Nanobody variants against 6-carboxy-5,6,7,8-tetrahydropterin synthase

The target was 6-carboxy-5,6,7,8-tetrahydropterin synthase from Planctomycetota.

Target sequence: MVRPTIPRAPETLSMSGASGVCVICIEGAQAIGMAGKSAYTRQVMYLNQIERSFSAAHALEIGGVREAIHGHNWSVSVIIAGPSLDTDGLLVDFHALERTLDAIIGRFHNQNLNTTAPFDRINPSAELVAQYIAVQIVPSLPNGVRVQSVSIGEAPGCTATYINPFEGAER

Starting nanobody, numbered sequentially along the chain: QVQLQESGGGLVQPGGSLRLSCAASGFILGTIDMRWYRQAPGEEREFVAFIGAFSDSTNYADSVKGRFTISRDNGKNTLYLQMNSLKPEDTAVYFCVAVDINLVRSWGQGTQVTVSS

In silico complex, binder last:
């Protein structure tokens, strides 16, 4: 099993949240969303990444014109982040995370996305598929653990990534 | 960038109906959890209805269950609250609310509903 390298604390900083960056400041004080009075905290951040794939067809509507249906082998990469480990030293159980992702993408495997909810009513772009997966993973995560990003590849070298917006320390 | 604008409020008699609309801009409505809240004078804001991101899953406060229906039209990027069998107790300012993946809330300005006997 591969564990992620321990990242620097998420940027927070000049007033910004979450990052321990010394470097910083970002706008807002922390990634955790807590109002921080300090521009810097000494907090590590752990990342876990899993990857899966599925096969599905889709057709996009672009400028009011619908393209022909075509298929891809879609790659999915999910990055989970959090500052704390459980009593076994884990951010999240990889097997549980993999089962969750498999349940989400299993509905799409060997399907036409344009006839599979929610993409029967929402254009099935790689960007929106990435966002959908991020939204669907959130309920399964322990407190303090967040989706950092989901990346979807439709072809070699072509990926779309949904990046979870950081929470800043906002007044 | 995210903006929500409610409309459709007004004065209605008990037993009547209204349909509230919430026009969304700056995001695709069906990709975000959406809620209706209401606030009567002197009261705290009260949850009314929920519709989930990428989902047809809905939930309602007990006080409105069976009378109110939340829905959306992704083509118009608009959220709706159909309110039937209105009661004086439903008098409030109604707000639509978008809640993102980080639980940050974006509120509309509200629309007044008055149910007067």
């Amino acid at each position: 099993m591969v564990r992620p390298t321990i990242p620097r604390a998420p940027e927070t900083l000049s007033m910004s949240g979450a990052s321990g960056v010394c470097v910083i400041c970002i706008e807002g004080a922390q990634a955790i969303g807590m109002a921080g009075k300090s521009a810097y905290t000494r907090q590590v951040m752990y990342l876990n990444q899993i990857e899966r794939s599925f096969s599905a067809a889709h057709a996009l509507e672009i400028g009011g014109v619908r393209e022909a249906i075509h298929g891809h082998n879609w790659s999915v990469s999910v990055i989970i982040a959090g500052p704390s480990l459980d009593t076994d030293g884990l951010l999240v159980d990889f097997h549980a995370l993999e089962r969750t992702l498999d349940a989400i993408i299993g509905r799409f495997h060997n399907q036409n996305l344009n006839t599979t909810a929610p993409f029967d009513r929402i254009n099935p772009s790689a960007e929106l598929v990435a966002q959908y997966i991020a939204v669907q993973i959130v309920p399964s995560l322990p407190n303090g653990v967040r989706v950092q990003s989901v990346s979807i590849g439709e072809a070699p070298g072509c990926t779309a990534t949904y990046i979870n917006p950081f929470e800043g320390a906002e007044r | 960038q995210v903006q929500l604008q409610e409309s459709g409020g007004g004065l209605v008699q008990p037993g009547g109906s209204l349909r509230l609309s919430c026009a969304a801009s700056g995001f695709i409505l069906g990709t975000i959890d959406m809620r209706w809240y209401r606030q009567a004078p002197g009261e705290e804001r009260e949850f009314v209805a929920f519709i989930g991101a990428f989902s047809d899953s809905t939930n309602y406060a007990d006080s409105v269950k069976g009378r109110f229906t939340i829905s959306r039209d992704n083509g118009k990027n608009t959220l709706y609250l159909q309110m039937n069998s209105l009661k004086p107790e439903d008098t409030a300012v109604y707000f639509c609310v978008a809640v993102d993946i980080n639980l940050v809330r974006s509120w509309g300005q509200g629309t007044q509903v008055t149910v007067s006997s």

Every structure and binding outcome here came from prediction, and nothing was measured.

1. G30F/T31S was predicted to improve binding and became the incumbent. In CDR1, G30 had only grazed target I122, whereas F30 packed against target P118, R121 and I122. S31 replaced the light contacts of T31 with side-chain and backbone hydrogen bonds to target Q131. Binder I28 also gained packing on target I122 as F54 lost it. Either the added nonpolar surface or the hydrogen bonds could have helped.

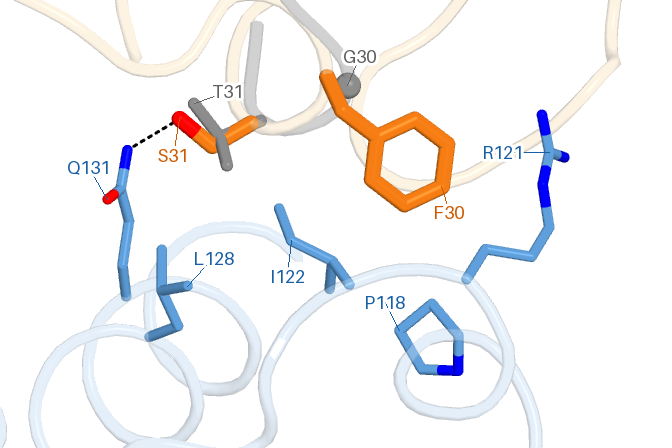
G30F/T31S beside target P118, R121, I122 and Q131, with old side chains gray, new ones orange and target residues blue. Each close-up shows one of several predicted models, with close polar atoms joined by dashes; only those that persist from model to model count as bonds in the text.

2. S31R/F54W/R105W was a far poorer predicted binder and was dropped. In the incumbent, S31 had hydrogen-bonded to target Q131, F54 in CDR2 had rested on target P118, Q131, Y132 and V135, and R105 in CDR3 had formed a salt bridge with target E170. The variant could not be placed reliably. Larger side chains at 31 and 54 may have crowded the target's helical surface.

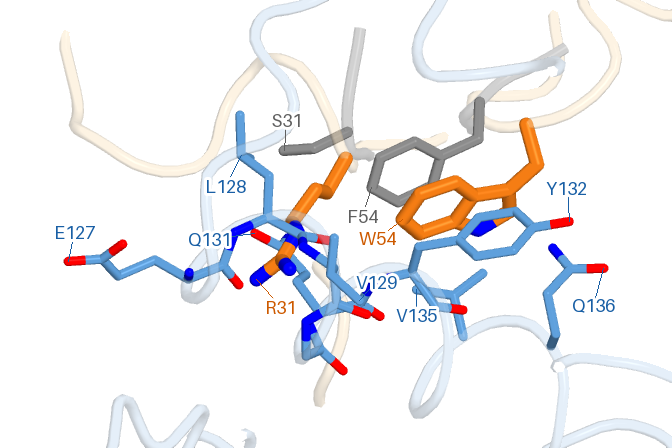
S31R/F54W laid onto the earlier design's pose, near target L128, Q131, Y132 and V135.

3. S31T/I32Y/G52K outperformed the incumbent in silico and replaced it. The restored T31 kept a hydrogen bond to target Q131 and traded the backbone bond for packing, plausibly through its extra methyl group. Neighbouring Y32 brushed Q131, where I32 had made no lasting contact, and CDR2 position 52 had no steady partner before or after. These small differences did not clearly explain the gain.

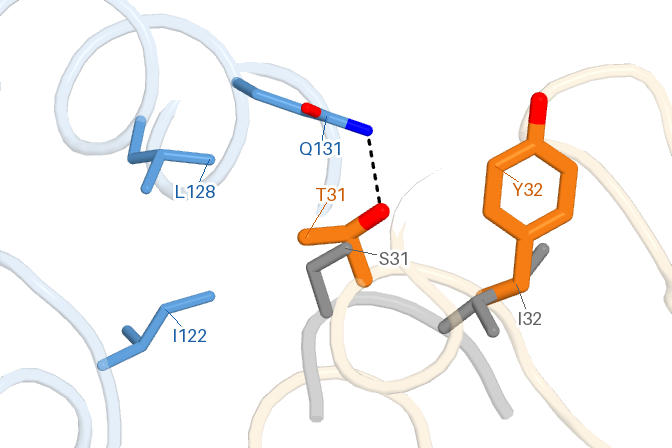
S31T/I32Y with target I122, L128 and Q131.

4. I28L/F54L/I101V was expected to reduce affinity sharply, so the incumbent stayed. Binder I28 in CDR1 had packed on target L128, F54 on the patch around target Y132, and I101 in CDR3 on target A134, V135 and V138. No dependable pose emerged. All the swaps preserved hydrophobic character, which suggested that shape or size mattered at one or more of these sites.

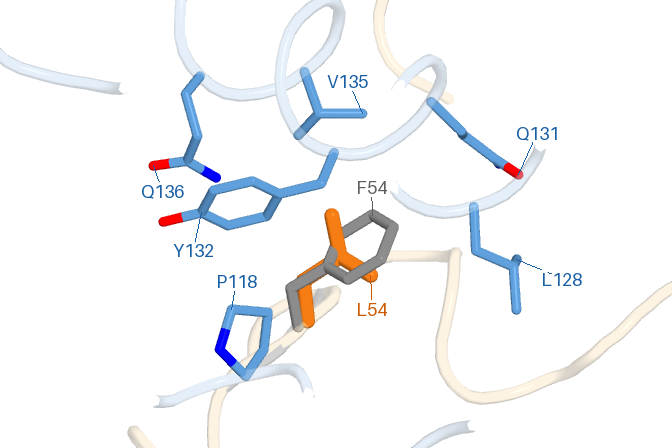
F54L superimposed on the earlier pose, among target P118, Q131, Y132 and V135.

5. With F30W/L103Q/V104Y, the modelled interface deteriorated, and the swaps were discarded. W30 held target R121 and I122 but lost P118, and the pose shifted. In CDR3, previously unengaged positions reached the target's C-terminus: Q103 skimmed R171, and Y104 lay against A169 and R171. The new contacts apparently did not offset the altered fit elsewhere.

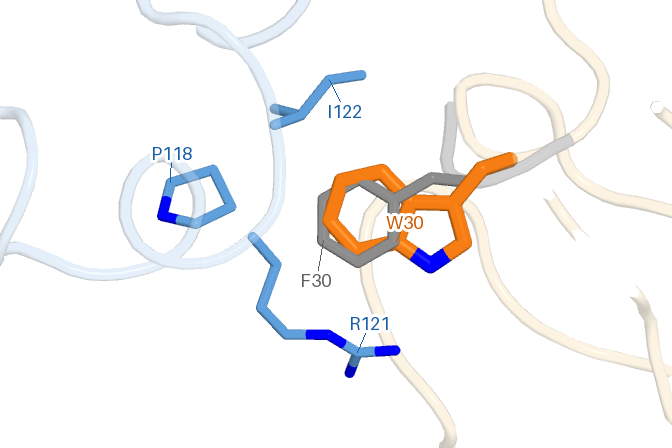
F30W next to target P118, R121 and I122.

6. F54L/D100E underperformed badly in silico and was not kept. Binder D100 in CDR3 had only grazed target P165, while F54 had spanned target P118, Q131, Y132 and V135. Losing that broad aromatic face seemed the likelier cause, although the variant gave no trustworthy pose and the longer acid at 100 could not be excluded.

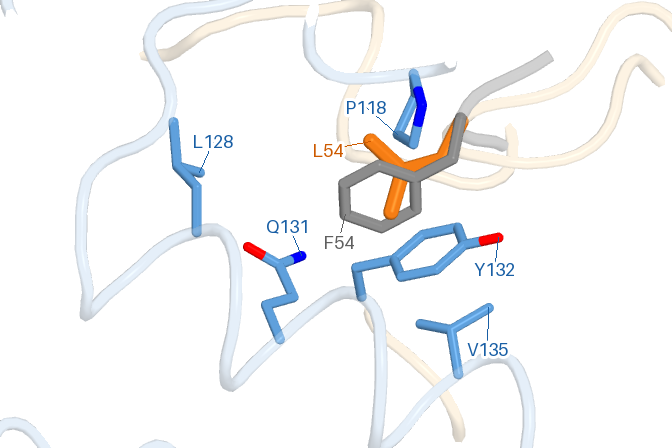
F54L with target P118, L128, Q131, Y132 and V135.

7. T31Q/F54N/R105H was predicted to impair binding severely, leaving the incumbent in place. Binder R105 no longer had a steady partner in the incumbent, but T31 and F54 both met target Q131. The variant's placement was too uncertain to read contacts from. A small polar asparagine probably suited the largely nonpolar patch under F54 poorly, and glutamine may have been too long to reproduce threonine's hydrogen bond.

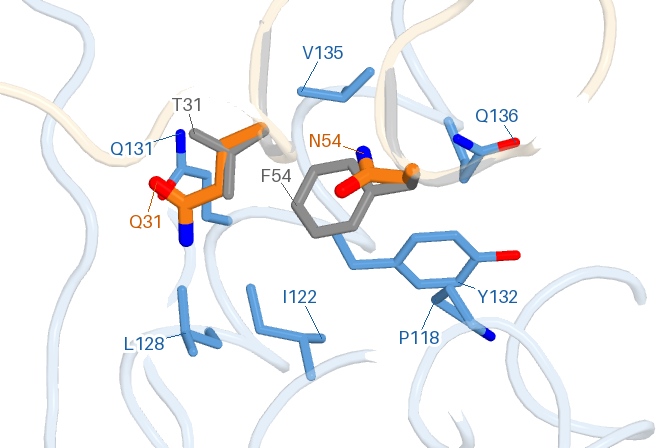
T31Q/F54N laid onto the earlier pose, near target L128, Q131, Y132 and V135.

8. F30Q/T31L/D56S was a much poorer predicted binder and was set aside. The swaps removed the ring that had covered target P118, R121 and I122, the hydroxyl that had bonded to target Q131, and the CDR2 carboxylate that had paired with target R121. No reliable complex was obtained, and the cost could not be divided among these losses.

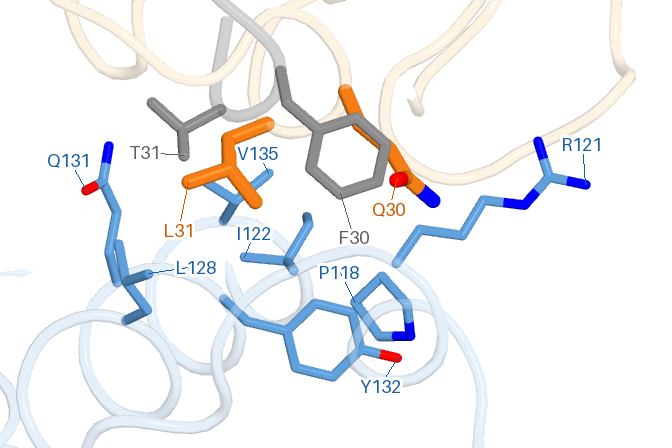
F30Q/T31L beside target P118, R121, I122 and Q131.

9. V99I/L103G/V104R was expected to enhance affinity and became the incumbent. None of these CDR3 positions had held a steady target contact, and I99 and G103 still did not. R104, however, hydrogen-bonded to the backbone of target P165. Arginine has the reach and the donor groups to meet a backbone carbonyl, which valine lacks. That bond offered a plausible explanation, though the other swaps might have helped by changing the loop's conformation.

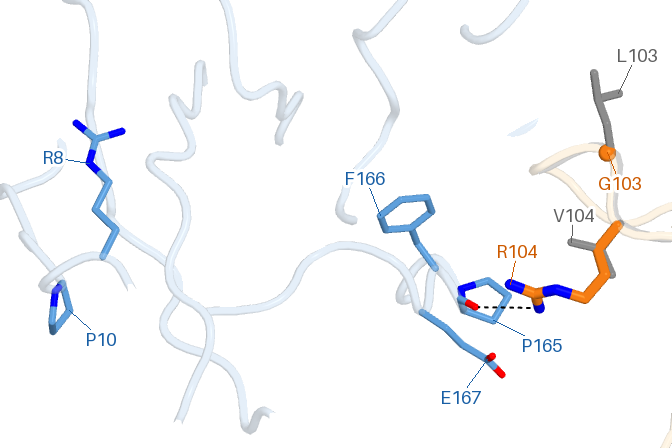
L103G/V104R with target P165, F166 and E167.

10. The modelled interface deteriorated greatly with F54Y/I101D/R104M, which was rejected. Y54 kept target P118, Y132 and V135 but lost Q131. D101 hydrogen-bonded to target Y162 and N164, yet gave up A134 and set a charge against V135 and V138, probably at a desolvation cost. M104 exchanged the bond to target P165 for packing on F166 and A169. Elsewhere, binder V2 and Y32 gained packing on that target loop, while binder F30, T31 and N102 each lost some.

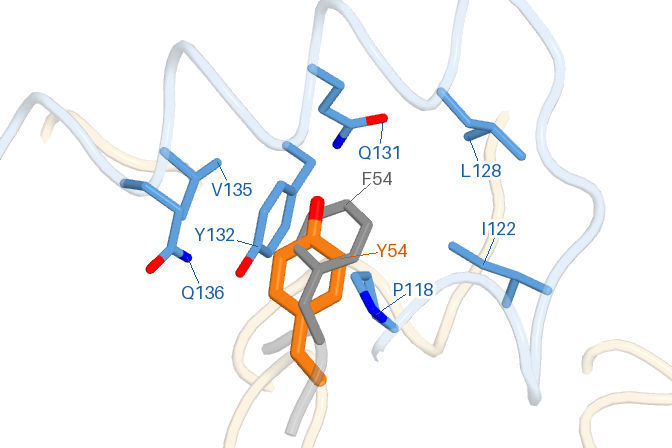
F54Y among target P118, Q131, Y132 and V135.

11. I28T/F30M underperformed the incumbent in silico and was dropped. T28 lost the packing that isoleucine had made on target L128 and only brushed I122. M30 retained target R121 and I122 but, like tryptophan earlier, missed P118. A smaller polar residue and a flexible chain apparently covered this nonpolar surface less well than isoleucine and a phenyl ring.

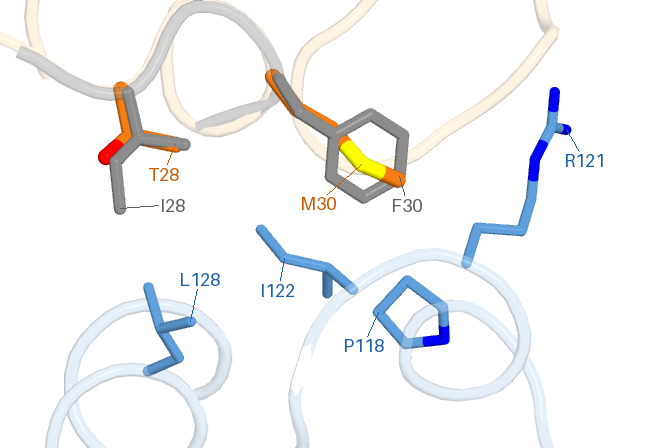
I28T/F30M near target P118, R121, I122 and L128.

12. I101F/N102D/R104S was expected to reduce affinity substantially, and the incumbent stood. F101 kept isoleucine's partners and added target V147, Y162 and N164, while binder D100 gained a hydrogen bond to Y162. D102 still bonded to target N164 but lost asparagine's packing on F166. S104 touched F166 instead of bonding to target P165, and binder R72 came near the like charge of target R121. Those losses, the repulsion or the bulk of F101 may have outweighed the added contacts.

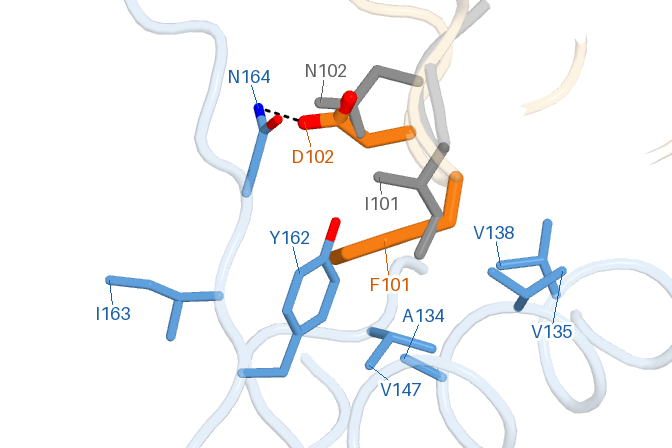
I101F/N102D with target A134, V135, V138, Y162 and N164.

13. Y32L/F54L gave a far poorer predicted binder and was not carried forward. Binder Y32 had touched target Q131 only lightly, whereas F54 had been seated against target P118, Q131, Y132 and V135. As with the earlier F54L variants, no convincing pose was found. The recurrence pointed to leucine being an inadequate substitute for the ring, although this swap had always come with others.

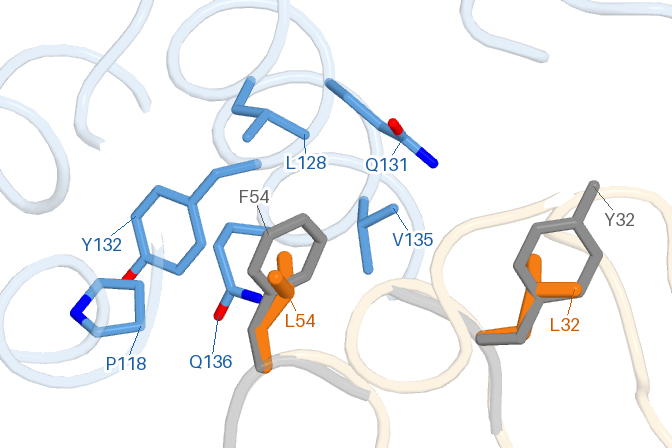
Y32L/F54L overlaid on the earlier pose, beside target P118, Q131, Y132 and V135.

14. T31S/R104V was predicted to impair binding, so neither swap was kept. S31 regained its backbone hydrogen bond to target Q131 but lost threonine's packing. V104 lay against target E170 and could not replace arginine's bond to P165. Binder N102 also left target F166, and binder R72 approached target R121. The result fitted the gains in variants 3 and 9, without showing which reversal cost more.

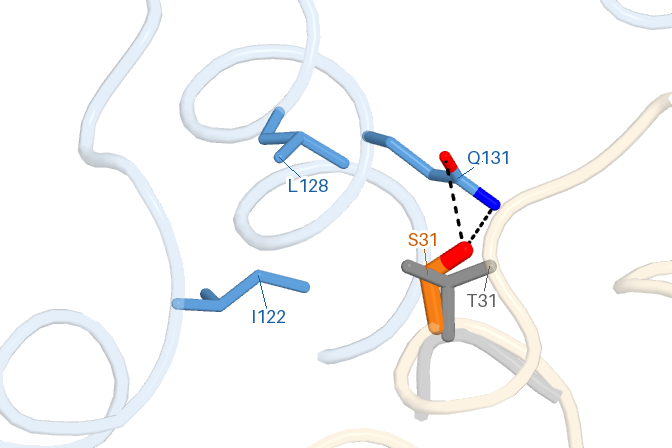
T31S next to target I122, L128 and Q131.

15. D56W/N102G underperformed in silico and was discarded. W56 packed on target R121, replacing the salt bridge with an uncharged contact. G102 lost both the hydrogen bond to target N164 and the packing on F166. Binder T31 gained a backbone bond to target Q131 and binder I101 reached N164, but these seemed insufficient to repay the lost polar interactions.

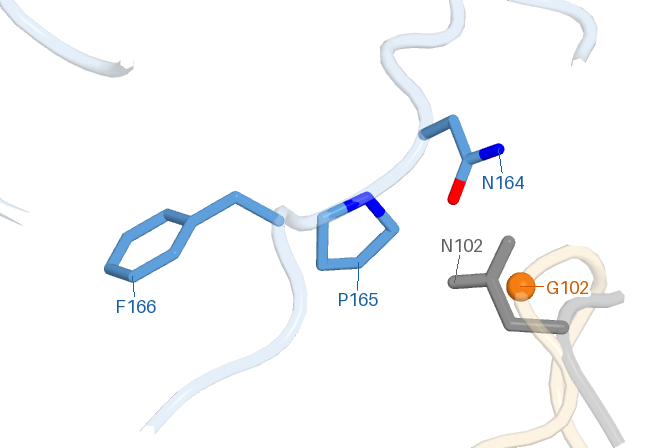
N102G with target N164, P165 and F166.

16. Y32P/I101F was expected to reduce affinity greatly, and the incumbent remained. Before the swaps, Y32 had skimmed target Q131 and I101 had fitted against target A134, V135 and V138. Afterwards the binder could not be positioned with confidence. Proline may have distorted CDR1 beside T31, and phenylalanine may have fitted poorly, though it had still allowed a pose in variant 12.

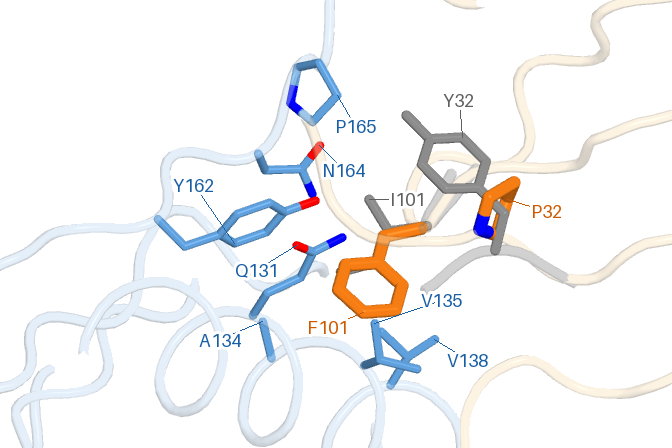
Y32P/I101F laid onto the earlier pose, near target Q131, A134, V135 and V138.

17. With F30Y/Y32E/N102G, the modelled interface deteriorated markedly, and the variant was rejected. Y30 preserved the packing on target P118, R121 and I122, while E32 lost a faint contact with target Q131. G102 again gave up its hold on target N164 and F166, as binder I101 picked up N164. The contacts did not explain why the decline was so large.

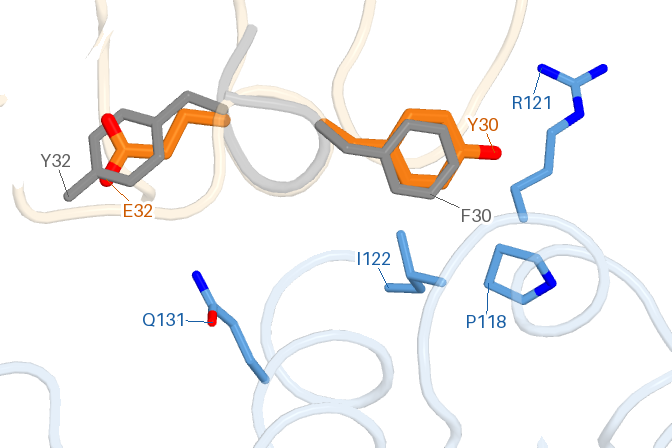
F30Y/Y32E beside target P118, R121, I122 and Q131.

18. F54L/N102H was predicted to impair binding heavily and was dropped. The swaps replaced both the ring on the patch around target Y132 and the amide that had bonded to target N164 and rested on F166. No credible pose resulted. This matched the other F54L variants, so little could be concluded about histidine itself.

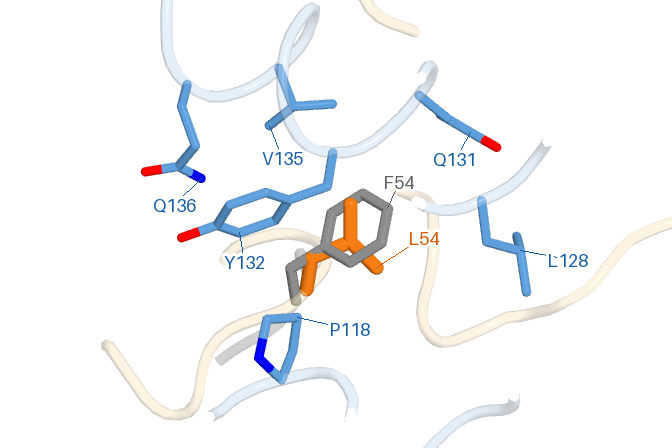
F54L among target P118, Q131, Y132 and V135.

The best design was variant 9, which differed from the start by G30F/I32Y/G52K/V99I/L103G/V104R. It was a far better predicted binder than the starting nanobody, and its interface was modelled with confidence.

Final sequence: QVQLQESGGGLVQPGGSLRLSCAASGFILFTYDMRWYRQAPGEEREFVAFIKAFSDSTNYADSVKGRFTISRDNGKNTLYLQMNSLKPEDTAVYFCVAIDINGRRSWGQGTQVTVSS

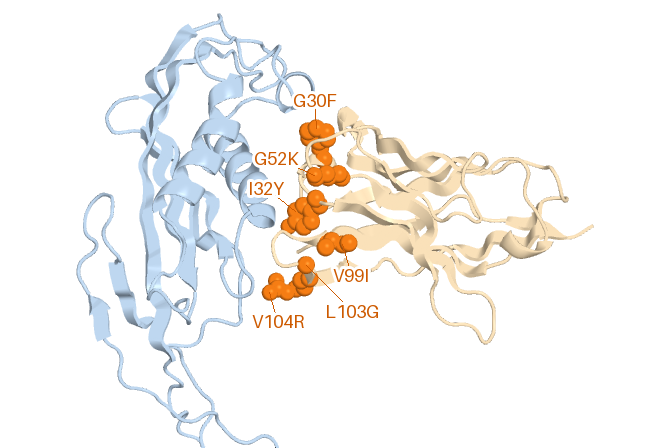
The whole final complex, with the target pale blue, the binder pale orange and side chains that differ from the start as orange spheres.

The predictions favored closely fitting nonpolar side chains against the target's helices: binder F54 on P118, Q131, Y132 and V135, binder F30 on P118, R121 and I122, binder I28 on L128, and binder I101 on A134, V135 and V138. Phenylalanine at 54 had the most support, since every variant that replaced it fared far worse in silico.

Around that core, they favored specific polar partners: threonine at 31 for target Q131, aspartate at 56 for target R121, asparagine at 102 for target N164 and F166, and arginine at 104 for the backbone of target P165. Binder Y32, K52, I99 and G103 were carried along with little or no direct contact.

The models argued against smaller, larger or more polar residues at 54, replacing the phenyl ring at 30, charge or aromatic bulk at 101, and giving up the polar interactions at 56, 102 and 104, even in exchange for more packing. Because every variant combined swaps, each of these preferences remained an inference.